# Mutating an antibody Fv against an N-acetylmuramoyl-L-alanine amidase

The target was an N-acetylmuramoyl-L-alanine amidase from Veillonellaceae, possibly a single domain of it.

Target sequence: MAIGSLAVLPSLVPTLVRAASNETIVSEPHIVPTNLKFTETLIPRKITNLIIVHHVGGTDRDVSAAEIHQWHLANGWAGIGYHFLIHKNGMIEQGRPLYAIGAHCYGYNQTSVGICSAGDFDISFPTKNQIDSASHLIAYLCQKYGLKPDSRTVLGHRDLNQTECPGQNYYSQLEALRKKTAYFL

Starting Fv (heavy chain H: and light chain L:, each numbered sequentially; target residues take no prefix): VH: QVQLQESGAELMKPGASVKLSCKTSGYIFKYKVMEWLKQRPGHGLEWVGEINPYNGNTKYNEKFKGRATFTADTSSNMAYMQLSSLTTEDSAIYYCARMLKELDRAITYWGQGTSVTVSS VL: DIVMTQSPSSLSVSAGEKVTLSCKSSQSLAAKVGPYNFLAWYQQKPGQAPKLLIYGASYRYSGVPDRFTGSGSGTDFTLTISSVQAEDLAVYYCQNTRNERPTFGAGTKLELK

The two are predicted to dock like this:
Amino acid sequence: MAIGSLAVLPSLVPTLVRAASNETIVSEPHIVPTNLKFTETLIPRKITNLIIVHHVGGTDRDVSAAEIHQWHLANGWAGIGYHFLIHKNGMIEQGRPLYAIGAHCYGYNQTSVGICSAGDFDISFPTKNQIDSASHLIAYLCQKYGLKPDSRTVLGHRDLNQTECPGQNYYSQLEALRKKTAYFL
Amino acid sequence: QVQLQESGAELMKPGASVKLSCKTSGYIFKYKVMEWLKQRPGHGLEWVGEINPYNGNTKYNEKFKGRATFTADTSSNMAYMQLSSLTTEDSAIYYCARMLKELDRAITYWGQGTSVTVSS
Amino acid sequence: DIVMTQSPSSLSVSAGEKVTLSCKSSQSLAAKVGPYNFLAWYQQKPGQAPKLLIYGASYRYSGVPDRFTGSGSGTDFTLTISSVQAEDLAVYYCQNTRNERPTFGAGTKLELK
Repeated sequence: MAIGSLAVLPSLVPTLVRAASNETIVSEPHIVPTNLKFTETLIPRKITNLIIVHHVGGTDRDVSAAEIHQWHLANGWAGIGYHFLIHKNGMIEQGRPLYAIGAHCYGYNQTSVGICSAGDFDISFPTKNQIDSASHLIAYLCQKYGLKPDSRTVLGHRDLNQTECPGQNYYSQLEALRKKTAYFL
Repeated sequence: QVQLQESGAELMKPGASVKLSCKTSGYIFKYKVMEWLKQRPGHGLEWVGEINPYNGNTKYNEKFKGRATFTADTSSNMAYMQLSSLTTEDSAIYYCARMLKELDRAITYWGQGTSVTVSS
Repeated sequence: DIVMTQSPSSLSVSAGEKVTLSCKSSQSLAAKVGPYNFLAWYQQKPGQAPKLLIYGASYRYSGVPDRFTGSGSGTDFTLTISSVQAEDLAVYYCQNTRNERPTFGAGTKLELK
């Protein structure tokens, strides 16, 4: 644990060697801005150690972030509680700004990023494009926050609260999602 | 700036009804659930219930169900609590308040409180 | 309902002293997974409404001085003031945030000698 080990800067040296050995830096996926107006001053999230996946549920339509925003306003919330919404074609819309504490998982909002996929995954399945986008986005977030994608860091909403979210057809794929995410890293 | 301005002190007789008001500003009233709380010395704070101004849905603490009634007027940004069949046990300070979903229903904004005194 | 019990009911201290206020719940406030606890602390100065100090048992709300520290887990929680200031004279309340129906302690009154 000497200063000499820090002076080697393992991240720089392994990065150069691993570029030759096929190590990559995960690029940020394309995120469509939404310019949603929140009815509350948002609170910065100071620590991120969880990524929580959701479905919309209750409707299998490919709903928009703006639509969810209006539903969450009607519930008395500041606006859309998820940080990201993944459409059925894999397009990622910005939800709540990433810096902010979300409103998507009671008791865990303060330390998590919420990723919602459009659909009702008790009835249908997430599309290949949704899974591809989710794995890419989660890999980027894991890199950003220094997380390893496993069952301790990438969870379904039902793992933490009393709910069926993200739906059984998505939930049963969570381990495959974690493995696909790890491939990016 | 969020403000919750409550109505003035009330002196009531047992058996009467009182209607308390909470005038709001600095935010979009219809999109925020309003909480009501009761404070008696030595008994701390009690949650009375809540109203969602958007759809009028209410939830009541069972201790107050049937006696407390919440209403909201989105045209005037006013929330109301009516409490009927008053007894001396209802003598308290009553607050309108807002919780934040982000903080797991911790209360972040409070009115200044309305004192209700019930005496014969 | 989850019963919240605070102790002592009143405490008299000198400026600059460290104080510790206790809050106990009749049921665990621990989250199903991880270290989170569903507990908030409030300060109420004379003639004022309460204001939020601590959420999640240990997270300091915006603008709250560093001398206020929340700790504990499960059924036993504390609020510590590392060096009491004159402006800290207040009644302090804890709140269960686990259930949709929140419950509060009866408060601890902090007085300066």

Every structure and effect described here was computed, and none rests on a binding measurement.

## Step 1: H:Asp104

Glutamine in place of H:Asp104, in CDR-H3, was predicted to impair binding severely. The aspartate had rested against the target's Tyr106 and hydrogen-bonded to Gln110 and the Gly107 backbone. The mutant could not be placed on the target with confidence. Glutamine can also form hydrogen bonds, so its extra length or lack of charge may have mattered.

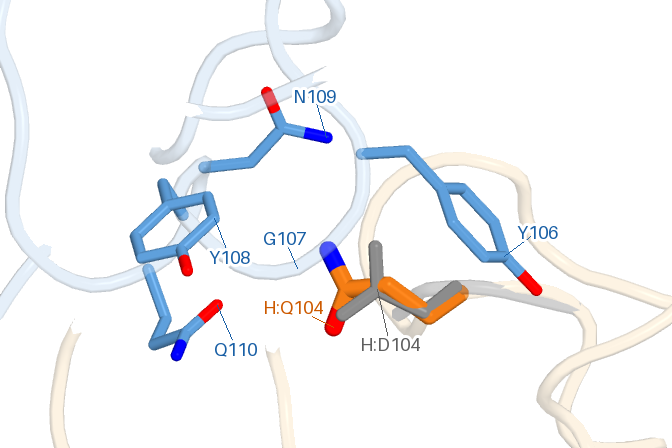
Glutamine in place of H:Asp104 near Tyr106, Gly107 and Gln110, with the old side chain gray, the new one orange and target residues blue. Only one of the repeated predictions is pictured each time, with dashes for its possible hydrogen bonds; some don't hold up in repeat predictions, and the text doesn't count them.

## Step 2: L:Tyr55

Histidine in place of the framework residue L:Tyr55 made a poorer predicted binder. The tyrosine had only grazed Ile101 and Gln110, yet the mutant had no reliable binding pose. Such faint contacts did not explain the loss.

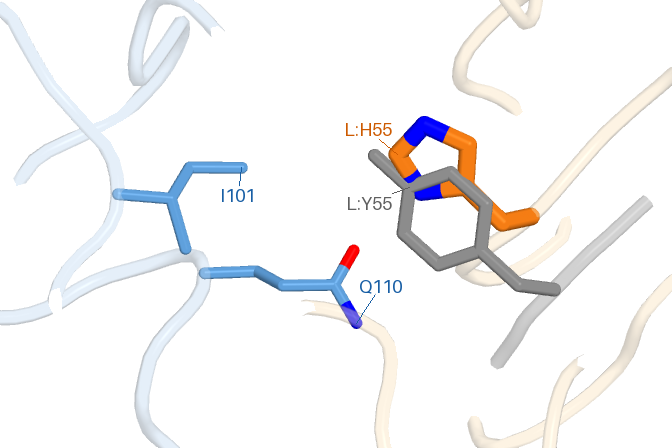
Histidine in place of L:Tyr55, beside target Ile101 and Gln110.

## Step 3: H:Leu103

With phenylalanine in place of H:Leu103 in CDR-H3, predicted affinity was far lower. Leucine had made a hydrophobic contact with Ile43, in a target loop, whereas the mutant's placement was uncertain. Both side chains are nonpolar, which suggested that the larger, rigid ring fitted poorly.

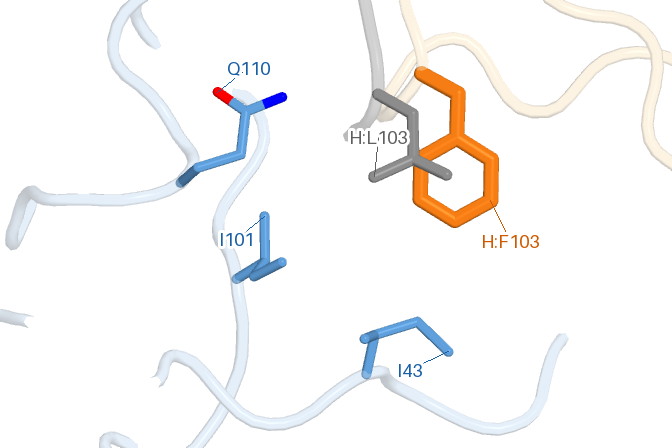
Phenylalanine in place of H:Leu103, with target Ile43, Ile101 and Gln110.

## Step 4: H:Asp104

Leucine in place of H:Asp104 was predicted to diminish binding sharply, and no dependable complex emerged. Leucine is close to aspartate in shape, but its side chain cannot hydrogen-bond to Gly107 or Gln110. Together with the glutamine result, this suggested that the starting design relied on a short, charged side chain here.

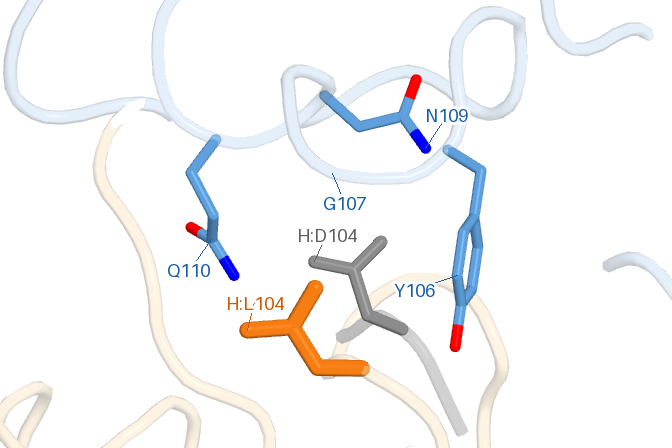
Leucine in place of H:Asp104, near target Tyr106, Gly107 and Gln110.

## Step 5: H:Arg98 and H:Glu102

Two CDR-H3 mutations came together, lysine in place of H:Arg98 and aspartate in place of H:Glu102. The result was a much better predicted binder and became the parent sequence.

Both kept their salt bridges, H:Lys98 with Glu40 and H:Asp102 with Arg96. Glutamate had also touched Ile101 and hydrogen-bonded through its backbone to Gln110. The shorter aspartate instead lay against Trp77 and Ala78 and hydrogen-bonded to the Ala78 backbone. Next door, H:Lys101 left Ala103, met Asn75 and Gly76, and gained a hydrogen bond to the Asn75 backbone, while H:Asp104 lost its bonds to Gly107 and Gln110. The loop seemed to have settled more favorably, though neither mutation could be credited alone.

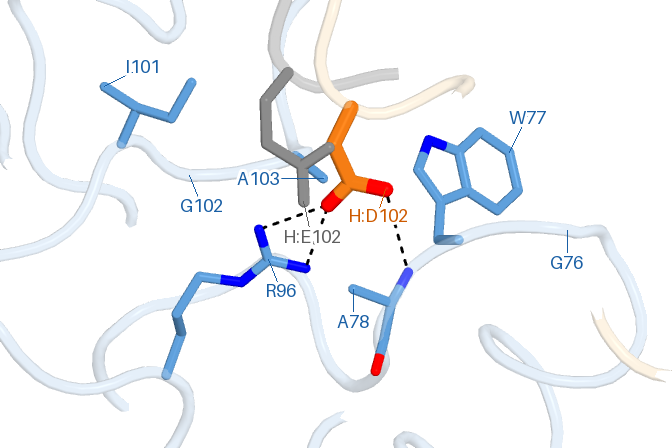
Aspartate in place of H:Glu102, with target Trp77, Ala78, Arg96 and Ile101.

## Step 6: H:Tyr31

Predicted affinity was much lower with leucine in place of H:Tyr31, in CDR-H1. In the parent sequence, tyrosine lay along a target helix, touching Leu73 and Ala74 and hydrogen-bonding to Gln70. The mutant yielded no trustworthy pose. Leucine kept hydrophobic character but probably lacked the reach and flat surface of the phenol ring.

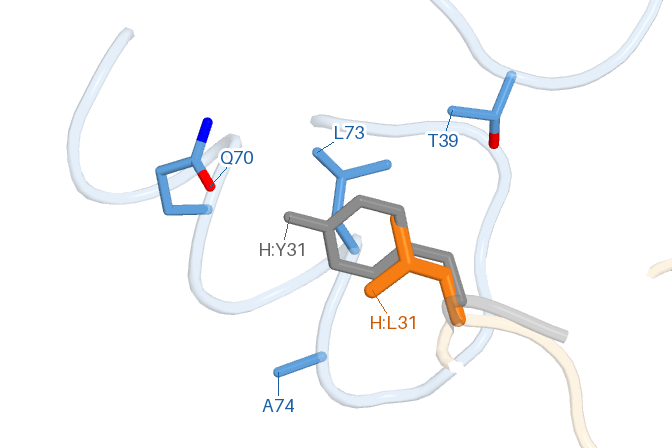
Leucine in place of H:Tyr31, with target Thr39, Gln70, Leu73 and Ala74.

## Step 7: H:Leu100

Aspartate in place of H:Leu100, in CDR-H3, was predicted to improve binding and was carried forward. Like leucine, it sat against Glu40, but it now brought two negative charges close together. Contacts of H:Ile28 with Thr39 and of H:Asp102 with Trp77 also disappeared. None of this explained the gain, although nearby lysines on the binder may have softened the repulsion.

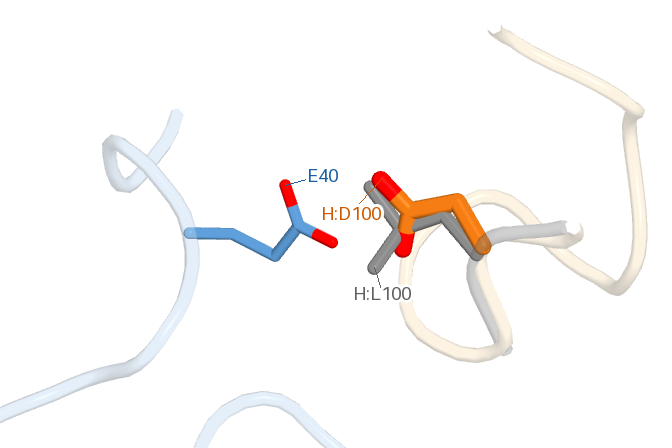
Aspartate in place of H:Leu100, next to target Glu40.

## Step 8: H:Asp102

Glycine in place of H:Asp102 gave a far poorer predicted binder, with no convincing position on the target. The mutation removed the carboxylate that had paired with Arg96 and the side chain that had fitted against Ala78, where a hydrogen bond had reached the target backbone. Glycine's flexibility may also have loosened CDR-H3.

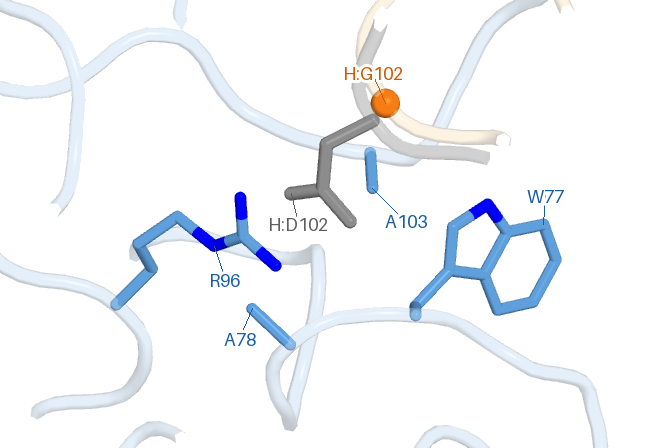
Glycine in place of H:Asp102, with target Trp77, Ala78 and Arg96.

## Step 9: L:Tyr36 and L:Phe38

Leucine in place of both L:Tyr36 and L:Phe38, in CDR-L1, was predicted to impair binding greatly. The tyrosine had covered Gly107 and Gln110, and the phenylalanine Tyr106 and Gly107. L:Leu36 retained only Gly107, and L:Leu38 made no lasting contact, although H:Ile28 returned to Thr39. Glycine leaves its backbone exposed, a surface that flat rings plausibly covered better than leucines. The cost could not be divided between the two mutations.

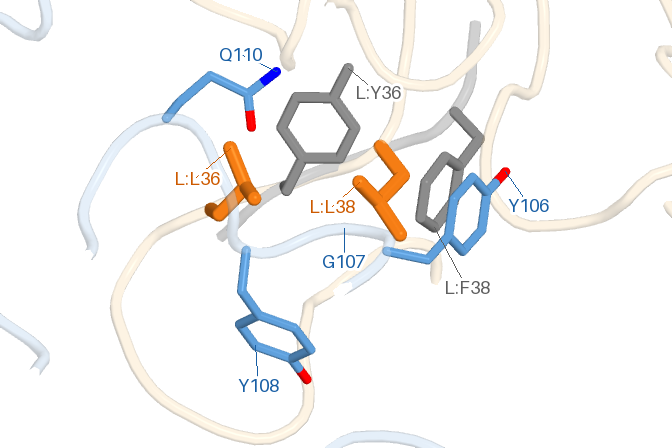
Leucine in place of L:Tyr36 and L:Phe38, facing target Tyr106, Gly107, Tyr108 and Gln110.

## Step 10: H:Tyr31

With glycine in place of H:Tyr31, the Fv was a much poorer predicted binder. By now the parent's tyrosine rested on Thr39 and Leu73, whereas glycine merely brushed Leu73, Gly76 and Trp77. The neighboring H:Lys32 also lost its hydrogen bond and packing with Thr39. The ring therefore appeared both to supply contact surface and to help position its neighbor.

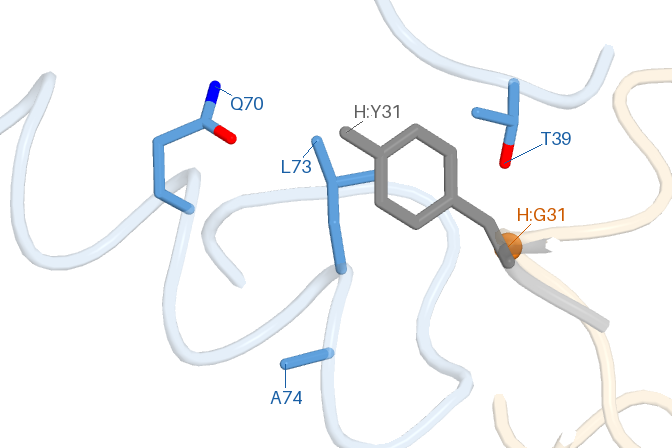
Glycine in place of H:Tyr31, near target Thr39, Gln70, Leu73 and Ala74.

## Step 11: L:Lys32

Histidine in place of L:Lys32, in CDR-L1, left predicted affinity essentially unchanged, and the parent sequence was kept. Lysine had skimmed Tyr108, Arg158 and Leu160, and histidine was just as loosely associated with Tyr108, Leu160 and Gln162. This position seemed to lie at the rim of the interface.

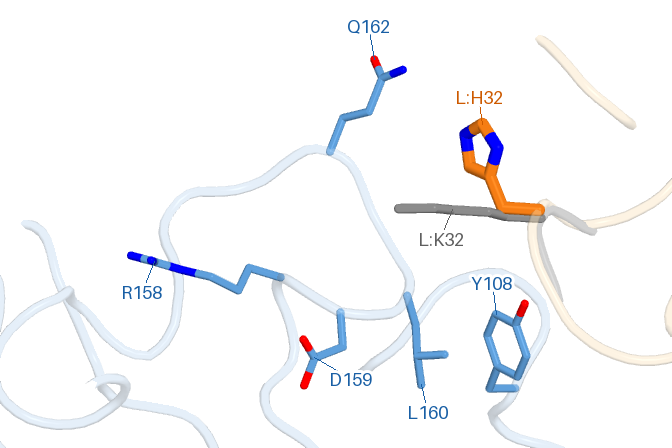
Histidine in place of L:Lys32, with target Tyr108, Arg158, Leu160 and Gln162.

## Step 12: H:Lys101

Phenylalanine in place of H:Lys101, in CDR-H3, was predicted to diminish binding substantially. The ring still lay on Gly76 and Trp77, but lysine's packing against the helix residue Asn75 and its hydrogen bond to that backbone were gone. H:Asp102 also lost its hold on Ala78. New hydrogen bonds from H:Asp104 to Tyr106 and Gly107, and renewed contact of H:Ile28 with Thr39, did not compensate. Lysine probably suited this spot because it combines a nonpolar stem with a hydrogen-bond donor at its tip.

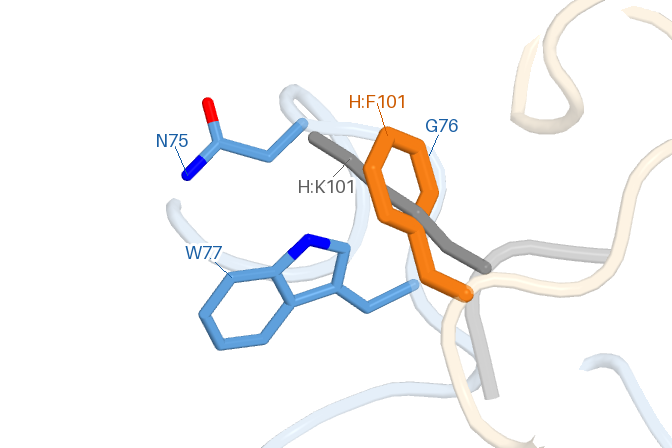
Phenylalanine in place of H:Lys101, against target Asn75, Gly76 and Trp77.

## Step 13: L:Ala31

Valine in place of L:Ala31, in CDR-L1, was predicted to boost binding and joined the parent sequence. Alanine had touched only Tyr108, while valine reached Gly107 as well. Its extra methyl groups probably filled space against this target loop, outweighing the loss of contact between L:Val33 and Leu160.

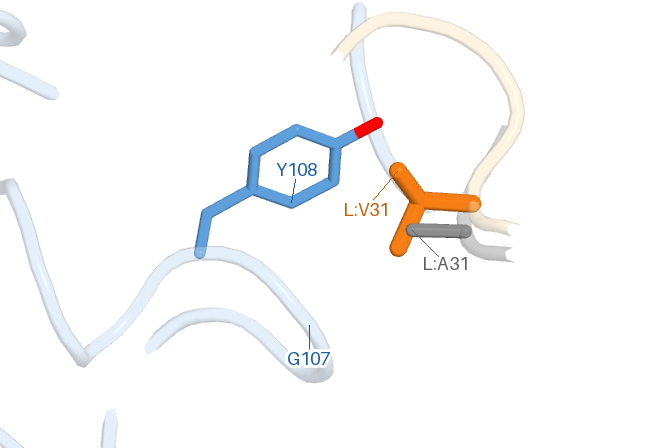
Valine in place of L:Ala31, beside target Gly107 and Tyr108.

## Step 14: H:Asp102

Predicted affinity was lower with glutamate in place of H:Asp102, a return to the starting residue. Glutamate preserved the Arg96 salt bridge and both the packing and the backbone hydrogen bond at Ala78, but H:Asp100 no longer rested on Glu40. The contacts explained little, though the extra methylene may have nudged the loop. The result supported a role for aspartate in the gain at step 5.

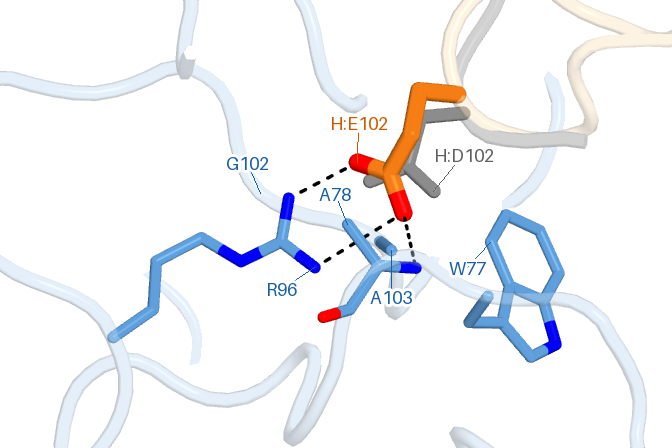
Glutamate in place of H:Asp102, with target Trp77, Ala78 and Arg96.

## Step 15: L:Lys32

Arginine in place of L:Lys32 made neither a better nor a poorer predicted binder, and it was not retained. Lysine had lightly touched Tyr108 and Asp159, and arginine added only a glancing contact with Leu160. Neither formed a salt bridge with Asp159, consistent with a peripheral position that also tolerated histidine.

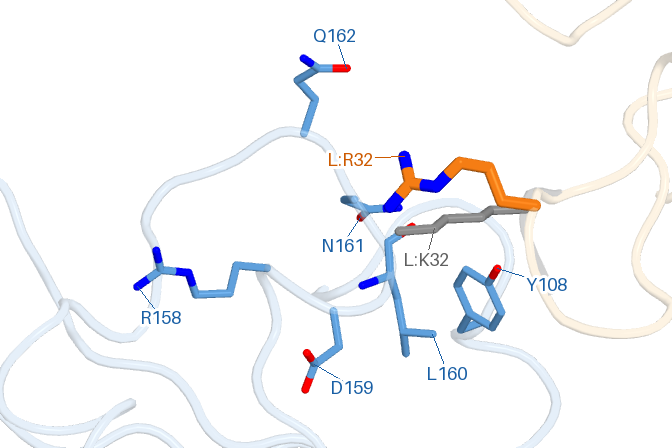
Arginine in place of L:Lys32, near target Tyr108, Asp159 and Leu160.

## Step 16: H:Ile28

Valine in place of H:Ile28, in CDR-H1, had no clear effect on predicted binding, so isoleucine stayed. Valine sat against Thr39, which isoleucine had scarcely reached in this parent. That contact had come and gone in earlier steps and seemed to contribute little.

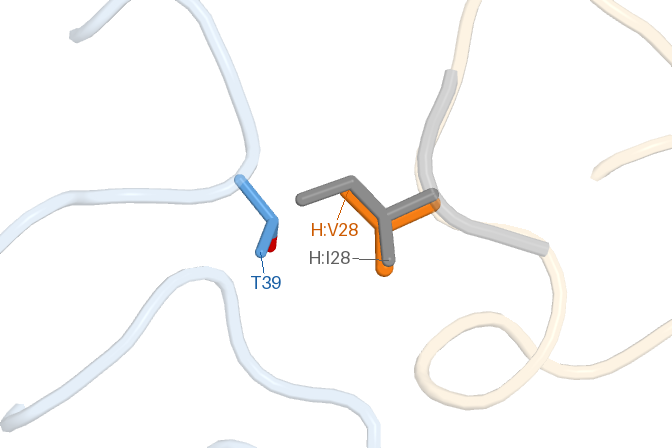
Valine in place of H:Ile28, next to target Thr39.

## Step 17: H:Tyr31

Isoleucine in place of H:Tyr31 was predicted to impair binding heavily. It kept tyrosine's contact with Thr39 but not that with Leu73. H:Lys32 gained a hydrogen bond to the Gly76 backbone but lost its packing on Thr39, H:Asn52 lost its bond to the Ala74 backbone, and H:Leu103 parted from Ile43. As with leucine and glycine, a smaller side chain apparently could not replace the ring against the helix.

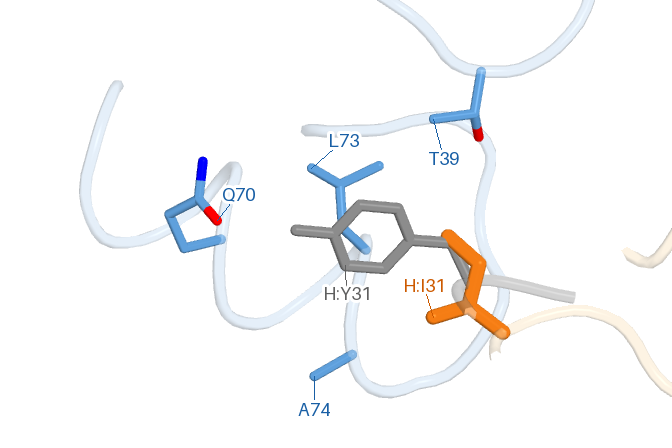
Isoleucine in place of H:Tyr31, with target Thr39, Gln70, Leu73 and Ala74.

## The final design

The best design was the parent sequence from step 13, carrying H:Lys98, H:Asp100, H:Asp102 and L:Val31. It was a far better predicted binder than the starting Fv, and its interface was modelled with confidence.

Final sequences: VH: QVQLQESGAELMKPGASVKLSCKTSGYIFKYKVMEWLKQRPGHGLEWVGEINPYNGNTKYNEKFKGRATFTADTSSNMAYMQLSSLTTEDSAIYYCAKMDKDLDRAITYWGQGTSVTVSS VL: DIVMTQSPSSLSVSAGEKVTLSCKSSQSLAVKVGPYNFLAWYQQKPGQAPKLLIYGASYRYSGVPDRFTGSGSGTDFTLTISSVQAEDLAVYYCQNTRNERPTFGAGTKLELK

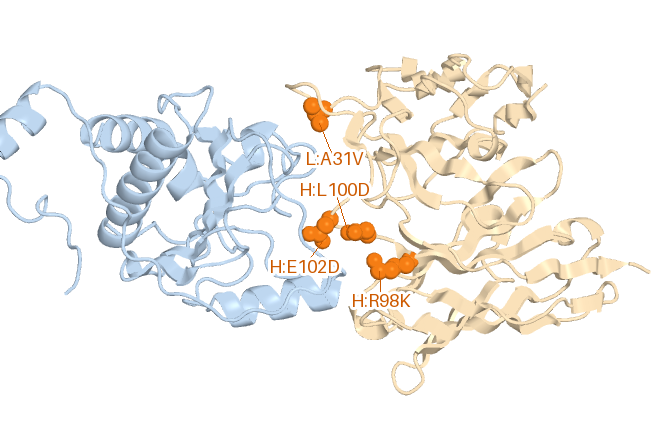
The final complex, with the target pale blue, the binder pale orange and side chains that differ from the start shown as orange spheres.

## What the predictions favored for this target

In CDR-H3, the predictions favored an acid at H:102 to meet Arg96 and the Ala78 backbone, with aspartate ahead of glutamate and far ahead of glycine. They favored lysine over phenylalanine at H:101, reaching the Asn75 backbone, and leucine over phenylalanine at H:103, against Ile43. H:Lys98 and H:Lys32 formed salt bridges with Glu40, though neither was tested without a positive charge. Aspartate beat leucine at H:100 for reasons the contacts left unclear.

The helix bearing Leu73 and Ala74 was best served by tyrosine at H:31, with the unmutated H:Asn52 and H:Tyr54 alongside. Against the loop from Tyr106 to Gln110, the predictions favored valine over alanine at L:31 and keeping the aromatic pair L:Tyr36 and L:Phe38.

The changes to avoid were leucine, isoleucine or glycine at H:31, loss of the acid at H:102, phenylalanine at H:101 or H:103, and paired leucines at L:36 and L:38. In the starting design, replacing H:Asp104 with glutamine or leucine, or L:Tyr55 with histidine, also lowered predicted affinity, although neither position was a main contact in the final complex. H:28 and L:32 tolerated the mutations tried but offered no predicted gain.